Student: What is the target, and where does the binder sit?

Tutor: The target is the gliding motility lipoprotein GldH from Saprospiraceae, or possibly one domain of it. The site is a patch of strands and neighbouring loops. Every structure and outcome here is a model's prediction, likely but untested by experiment.

Student: The target sequence is MIRAAFIAFTFLLTLSACDRGVLVSEKWKWKDQQWINGDKKSFVMEALDTTTVYQMDIQLSHEETYKYQNLYIKTLTKYPSGKEVSSVTSLELINEDGSWAGDKGEGGRKVDIPLQHRFTFPEVGSYTWSVEPFMRVDTVEGINSLKVVCRQVKE

The starting minibinder, 66 residues long, is SDEELDAMTPEELLALLQRAVDNGASIRTVMRIIYAAHRALERSGDEELTRNFNDPIQEAFEQAMQ

Folding the sequences together gives this model.
């Protein structure tokens, strides 16, 4: 009886800490700095309603020796209904002045890139989101890490 | 202007990019055209076109950085 009351009280306290609005935060690292074409990274998002507004952001870390002005990625979203939507997006890595975007970090550059500014989930349920490189090379060299965060937009 | 650039097709933007680089445009001008080309390719939804534009856009960038 006392242990059940402690568990319920502890559970209530942890619910209060969940108001940060982070739906998902996933990070992948490449020890050899090589992201191979066809190497899909994925996660599942659970949408509880169709009215909450979210944003999705990417943080890319790349070597100073990365040789392209951008990184094309192909994303795929599988909806609860089985609908699939894909997109090819350019991650812009070079500022207008020709310098690397972002800040020094992780042995190179760390760039924060808004992927989707404001959106709602059109269906309730489980979404599978995946990403892979979409460059004209078999192996993209100079990639340290990729982080994807989906969070609720605060008013 | 960015509005004028965003009214152009990917093919028109690549042609503009190549002319800008050939005419010695500033890196700022070149990068704004490159960004617009990337946006236009994304809007097109044409993955093969996007893949085919990767090399010529990169070459133009490298020329502009010389």
């Amino acid at each position: 009886m006392i242990r059940a009351a402690f568990i319920a009280f502890t559970f209530l306290l942890t619910l209060s800490a969940c108001d940060r609005g982070v739906l998902v935060s996933e990070k992948w690292k490449w020890k050899d700095q090589q992201w191979i074409n066809g190497d899909k990274k994925s996660f599942v998002m659970e949408a509880l309603d169709t009215t909450t507004v979210y944003q999705m952001d990417i943080q890319l870390s790349h070597e100073e020796t990365y040789k392209y002005q951008n990184l094309y990625i192909k994303t795929l979203t599988k909806y609860p209904s089985g609908k699939e939507v894909s997109s090819v997006t350019s991650l812009e890595l070079i500022n207008e002045d020709g310098s690397w975007a972002g800040d020094k970090g992780e042995g190179g550059r760390k760039v924060d890139i808004p992927l989707q500014h404001r959106f709602t989930f059109p269906e309730v349920g489980s979404y599978t989101w995946s990403v892979e490189p979409f460059m004209r090379v078999d192996t993209v060299e100079g990639i340290n890490s990729l982080k994807v965060v989906c969070r609720q937009v605060k008013e | 202007s960015d509005e004028e650039l965003d009214a152009m097709t990917p093919e028109e933007l690549l042609a503009l990019l190549q002319r800008a680089v050939d005419n010695g445009a500033s890196i700022r001008t070149v990068m704004r055209i490159i960004y617009a080309a990337h946006r236009a390719l994304e809007r097109s939804g044409d993955e093969e076109l996007t893949r085919n534009f990767n090399d010529p856009i990169q070459e133009a960038f490298e020329q502009a950085m010389q």

How do they meet?

Tutor: Binder helix 3 runs from the target's Glu96 loop to the strand carrying Ser90 and Glu92. Helix 4 covers the target's Tyr72, Phe134 and Arg136 and reaches Gln69. This design is our first reference, and any step that improves on the reference replaces it.

Student: What do the binder mutations E47W, T50L and R51V do?

Tutor: The modelled interface holds level, so the reference stays. Trp47 gives up a salt bridge to the target's Lys74, Leu50 reaches target Val88 and Phe134, and Val51 loses a hydrogen bond to the backbone of target Met135. Added nonpolar packing may offset the lost polar contacts.

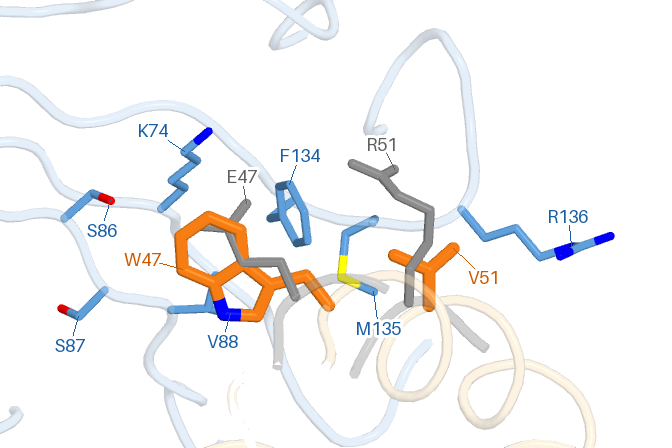
E47W and R51V near target Lys74, Val88, Phe134 and Arg136, with old side chains gray, new ones orange and target residues blue. These views use one predicted model apiece and draw its polar contacts as dashes; the text follows the consensus of the predictions, so the two can differ.

Student: What about N54S, in helix 4?

Tutor: The modelled interface improves, and this becomes the reference. Serine keeps asparagine's contact with target Tyr72 but leaves Arg136, while binder Arg51 trades its hydrogen bond to target Met135 for one to Arg136. These contacts don't clearly explain the gain.

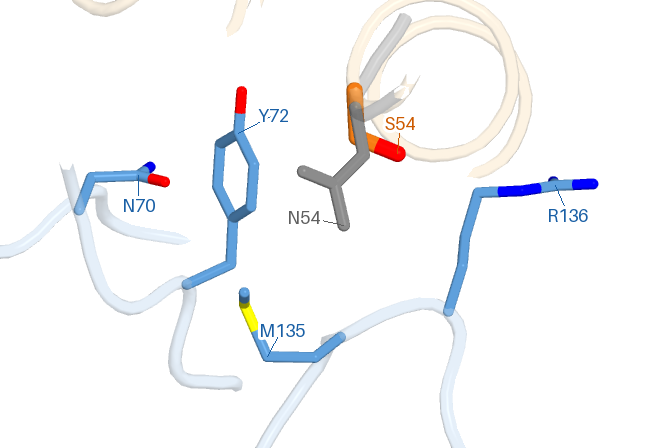
N54S beside target Tyr72, Met135 and Arg136.

Student: And T9S, S54M and F61Y?

Tutor: Together they improve the modelled interface, and all are carried forward. Where serine meets only the target's Tyr72, Met54 also reaches Phe134, Met135 and Arg136, plausibly because a long, flexible chain fits among them. Tyr61 keeps phenylalanine's packing on target Gln69 and Ile94, and loop residue Ser9 makes no lasting contact. No mutation can be credited alone.

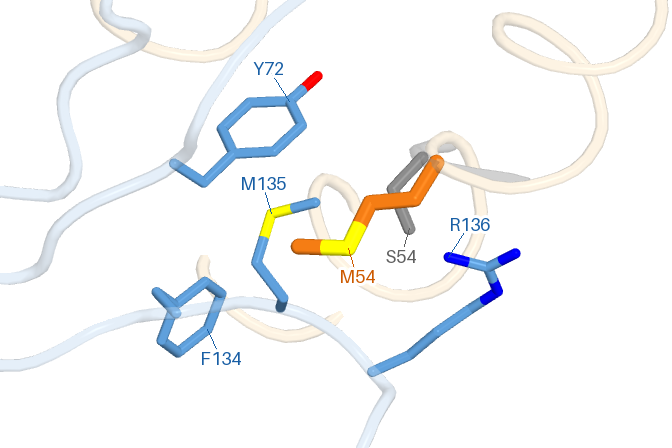
S54M among target Tyr72, Phe134, Met135 and Arg136.

Student: Suppose we make M54E.

Tutor: The modelled interface deteriorates, so Met54 stays. Glutamate hydrogen-bonds to the backbone of target Arg136 but loses Phe134. Placing a charge among aromatic rings probably costs more than that bond returns.

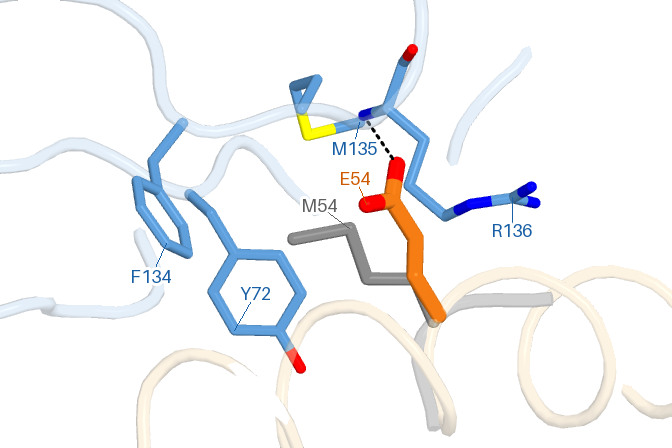
M54E with target Tyr72, Phe134, Met135 and Arg136.

Student: How does R51L fare?

Tutor: The modelled interface is essentially unchanged, and so is the reference. Leucine lies against target Phe134 as arginine does, and its backbone adds a hydrogen bond to Arg136. The positive charge seems dispensable.

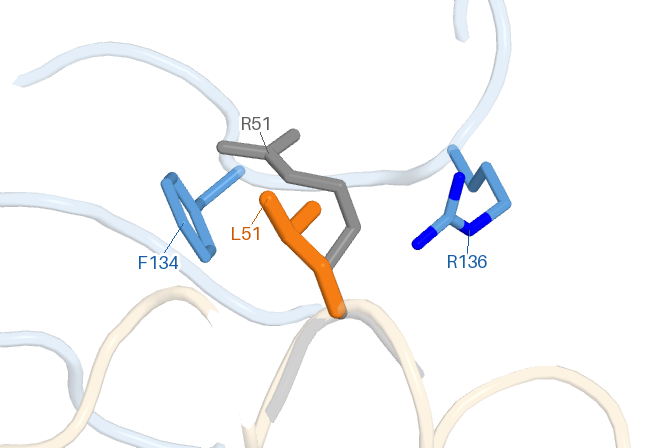
R51L next to target Phe134 and Arg136.

Student: What happens with H38G, in helix 3?

Tutor: The modelled interface deteriorates sharply, leaving no reliable placement for the binder, and the mutation is dropped. His38 hydrogen-bonds to target Asn70, Tyr72, Ser90 and Glu92, its ring able both to donate and to accept. Glycine removes that whole network and may also loosen the helix.

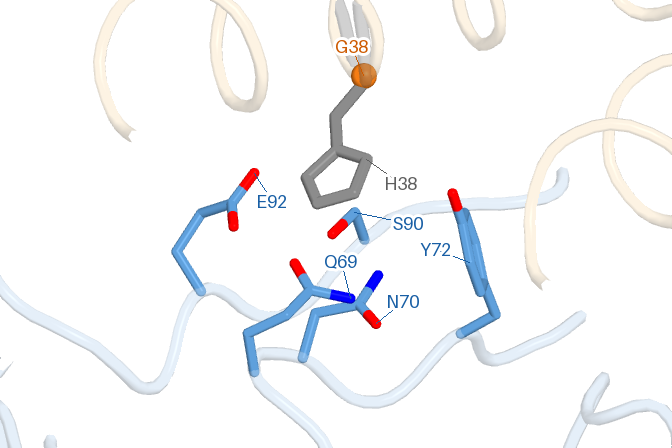
H38G laid onto the earlier design's pose, near target Asn70, Tyr72, Ser90 and Glu92.

Student: What of D22A, Y35N and T50I?

Tutor: They leave the modelled interface about where it is and are not kept. Asn35 loses tyrosine's hydrogen bonds to the backbone of target Ile94 and Glu96, while Ile50 adds target Val88 to threonine's Tyr72 and Phe134. Position 22 stays clear of the target. A gain may be cancelling a loss.

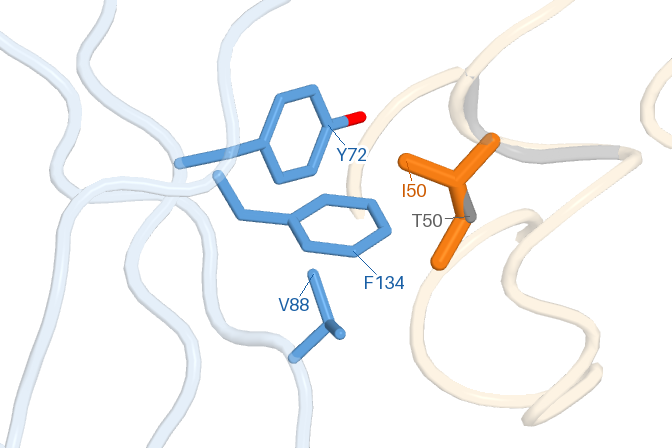
T50I facing target Tyr72, Val88 and Phe134.

Student: And T50I with R51L and F53L?

Tutor: This improves the modelled interface and gives a new reference. Ile50 again reaches target Val88, a good nonpolar partner, Leu51 stays on Phe134, and position 53 has no steady contact before or after. Binder Glu42 also gains a hydrogen bond to the backbone of target Ser90. Since R51L alone is neutral, Ile50's packing is a plausible contributor, but it isn't isolated.

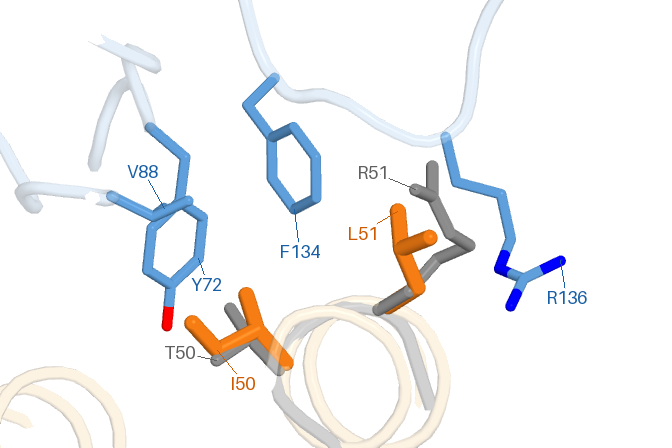
T50I and R51L with target Tyr72, Val88, Phe134 and Arg136.

Student: What follows from R28S, E42N and E47I?

Tutor: The modelled interface deteriorates, and we keep the reference. Ser28 loses the salt bridge to target Glu96, Asn42 the bond to Ser90, and Ile47 the salt bridge to Lys74. The shorter side chains may simply fail to reach, though the blame can't be divided.

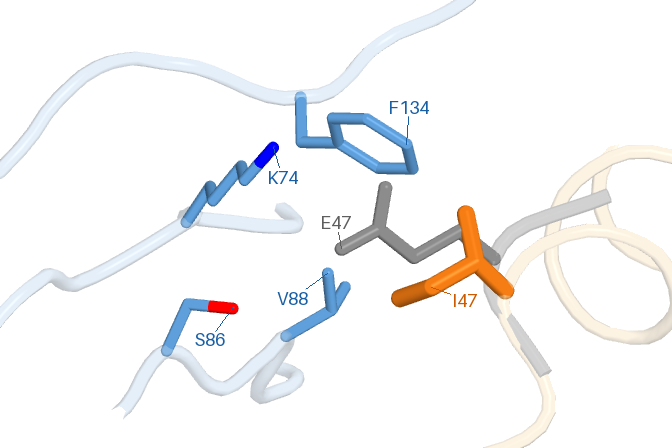
E47I near target Lys74, Val88 and Phe134.

Student: Take E47K, L51D and Q58E.

Tutor: Here the modelled interface deteriorates severely, with no dependable pose, so none is kept. Lys47 would face the like-charged target Lys74, Asp51 would put a charge against Phe134, and Glu58 lacks the amide that lets glutamine donate hydrogen bonds to the backbone of target Lys67 and Gln69. Any of these could contribute.

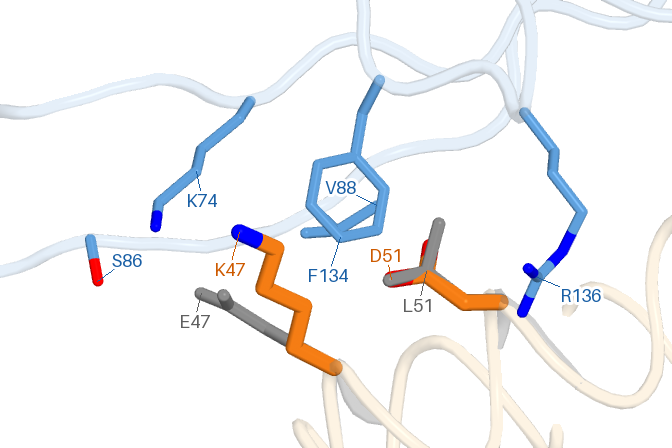
E47K and L51D laid onto the earlier design's pose, near target Lys74, Phe134 and Arg136.

Student: What does E42Q do?

Tutor: It makes no real difference to the modelled interface, and Glu42 stays. Glutamine keeps the packing on target Thr89 and Ser90 and the backbone hydrogen bond, without a like charge near Glu92. Binder His38, however, exchanges its bonds to target Ser90 and Glu92 for one to Tyr72, perhaps offsetting that relief.

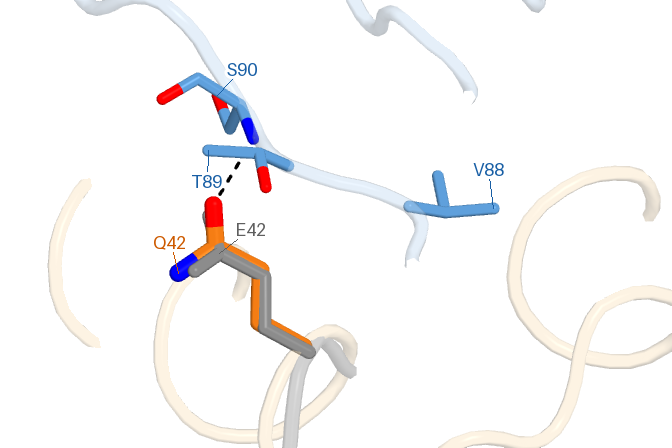
E42Q beside target Val88, Thr89 and Ser90.

Student: And R32L?

Tutor: The modelled interface holds steady, so the reference stands. Leucine replaces a salt bridge to target Glu96 with simple packing. Binder Arg28 still pairs with that glutamate, which may make Arg32 redundant.

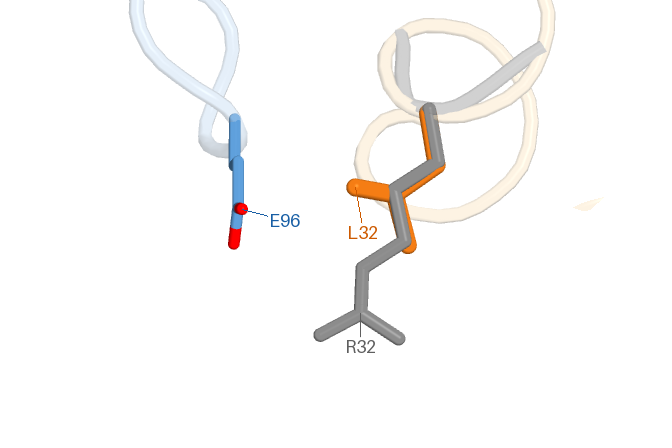
R32L next to target Glu96.

Student: How about E42K, D55N and Y61F?

Tutor: The modelled interface neither improves nor deteriorates, and they are set aside. Lys42 moves from target Ser90 to hydrogen-bond with Ser87, Thr89 and the Val88 backbone, so this strand appears to accept either charge. Position 55 only grazes target Arg136 either way, and Phe61 packs as tyrosine does.

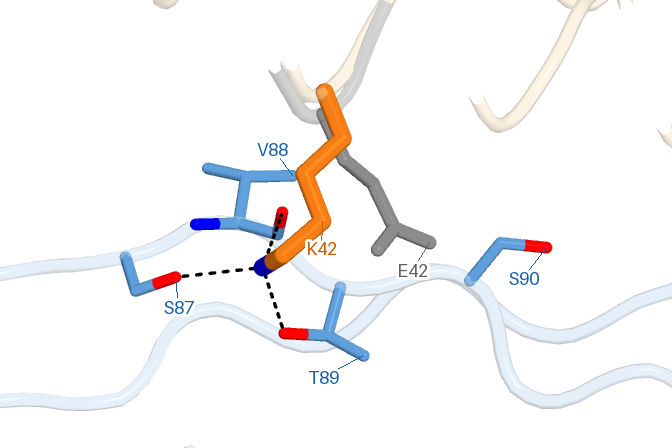
E42K along target Ser87, Val88, Thr89 and Ser90.

Student: What about Y35F, Q58L and Y61R?

Tutor: With these the modelled interface deteriorates, and the reference is retained. Phe35 lacks the hydroxyl that bonds to the backbone of target Ile94 and Glu96, and Leu58 cannot bond to Lys67 or Gln69. Arg61 picks up bonds to that pair but leaves target Ile94. Step 7 tolerates losing Tyr35's bonds, which points tentatively to positions 58 and 61.

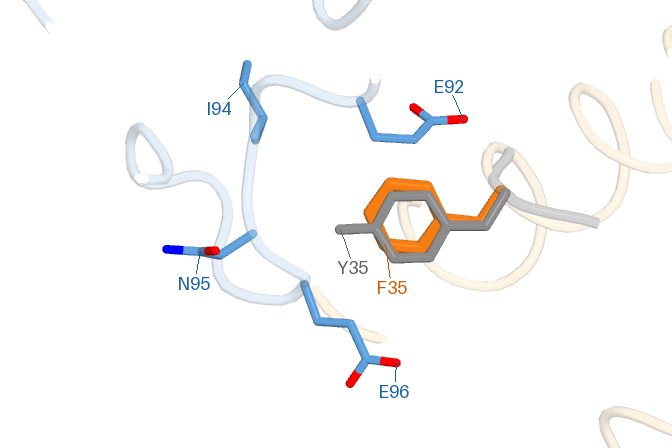
Y35F near target Glu92, Ile94 and Glu96.

Student: What happens with M54Q?

Tutor: The modelled interface is much the same, and Met54 remains. Glutamine keeps packing on target Tyr72 and Met135 and hydrogen-bonds to the backbone of Phe134 and Arg136. Since similarly shaped glutamate does worse, the spot seems to tolerate polarity better than negative charge.

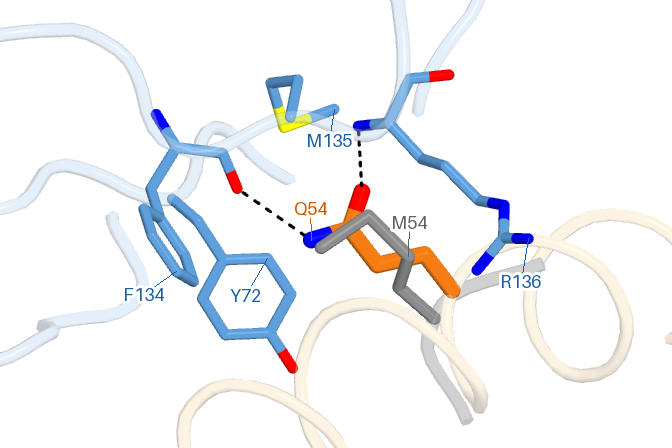
M54Q among target Tyr72, Phe134, Met135 and Arg136.

Student: And Q58W?

Tutor: That deteriorates the modelled interface and is dropped. Tryptophan keeps the contact with target Tyr68 and the bond to Lys67's backbone, but loses the hydrogen bonds to Gln69, as does binder His38. This loop probably favors a slim amide that both donates and accepts.

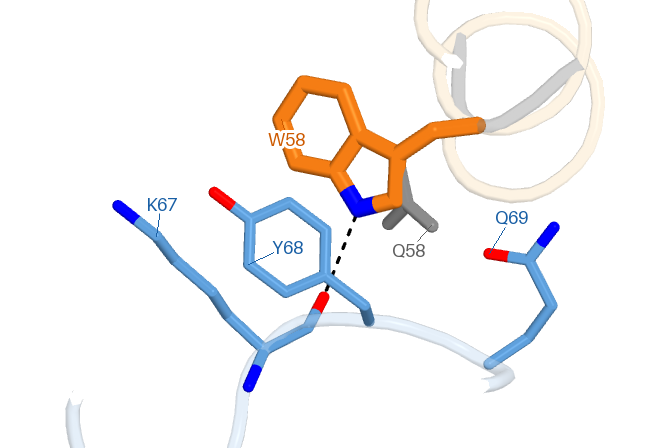
Q58W against target Lys67, Tyr68 and Gln69.

Student: What do R28Q, L41Y and E42D do?

Tutor: The modelled interface deteriorates greatly, so the reference stays. Gln28 still touches target Glu96 but forms no salt bridge, and the shorter Asp42 loses hold of Thr89 and Ser90. Bulky Tyr41 gains target Val88, while binder Glu47 loses packing on target Lys74 and Phe134. The pattern resembles step 9, though no single cause is isolated.

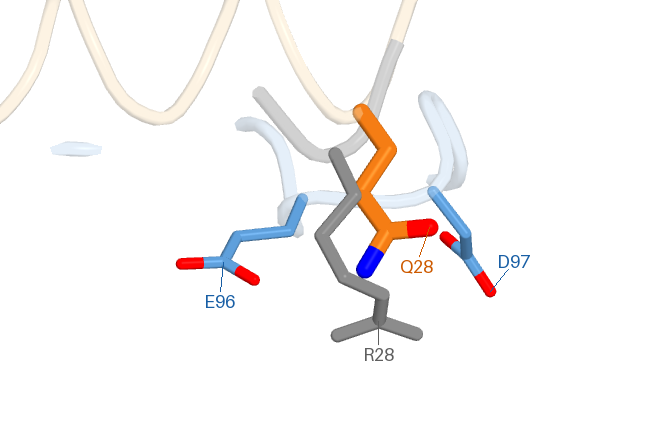
R28Q beside target Glu96 and Asp97.

Student: Consider R32Y, L51Y and M54F.

Tutor: The modelled interface deteriorates, and none is adopted. Tyr32 loses target Glu96, Tyr51 stays on Phe134, and Phe54 trades Phe134 for Tyr68. Since step 12 suggests Arg32's salt bridge is expendable, the rigid rings in helix 4 may be the poor fit.

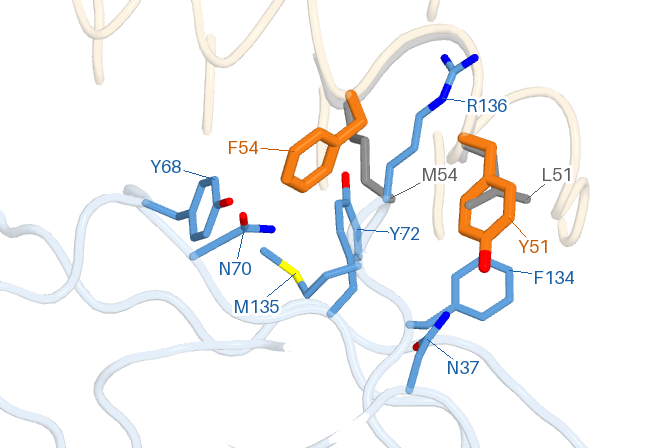
M54F and L51Y near target Tyr68, Tyr72, Phe134 and Arg136.

Student: What about M65I?

Tutor: The modelled interface shows little change, and Met65 stays. Methionine only brushes target Gly98 and isoleucine makes no lasting contact, so there is probably little to lose.

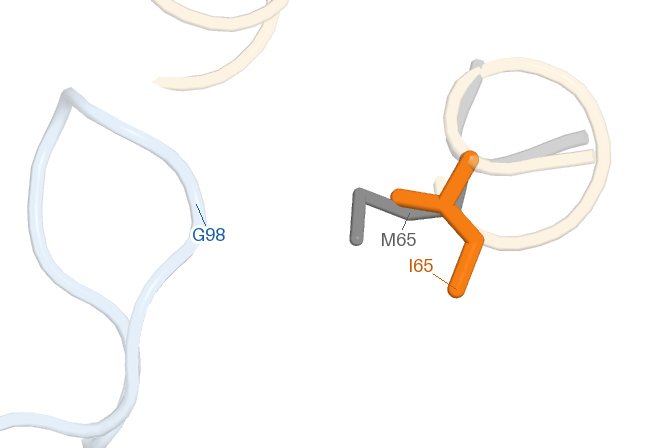
M65I near target Gly98.

Student: Which design is best overall?

Tutor: The reference from step 8, whose modelled interface is confidently placed and greatly improved over the start. It carries T9S, T50I, R51L, F53L, N54M and F61Y.

Its sequence is SDEELDAMSPEELLALLQRAVDNGASIRTVMRIIYAAHRALERSGDEELILNLMDPIQEAYEQAMQ

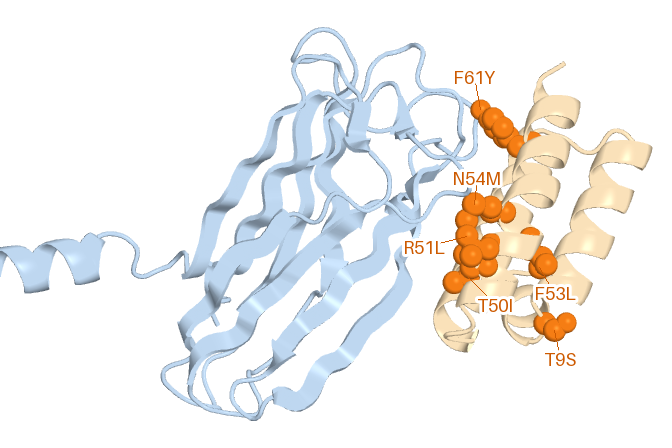
The whole final complex, with the target pale blue, the binder pale orange and side chains that differ from the start as orange spheres.

Student: So what does this target want from a binder?

Tutor: The predictions favor nonpolar packing flanked by polar anchors. Binder Ile50, Leu51 and a flexible, uncharged residue at 54, methionine or glutamine, cover the target's Tyr72, Val88 and Phe134. The clearest anchors are His38, near target Ser90 and Glu92, and Gln58, at the Lys67 to Gln69 loop.

With less certainty, they favor Arg28 against target Glu96, a long polar side chain at 42 along the strand, and an aromatic ring at 61 on target Ile94. Glu47 pairs with target Lys74, though tryptophan is tolerated in one combination, and binder positions 32 and 65 look permissive.

They disfavor glycine at 38, glutamate at 54 and tryptophan at 58. Judging only from combined mutations, also avoid shortening 28 and 42 together, large rings at both 51 and 54, and like charge facing target Lys74 or an acid against Phe134.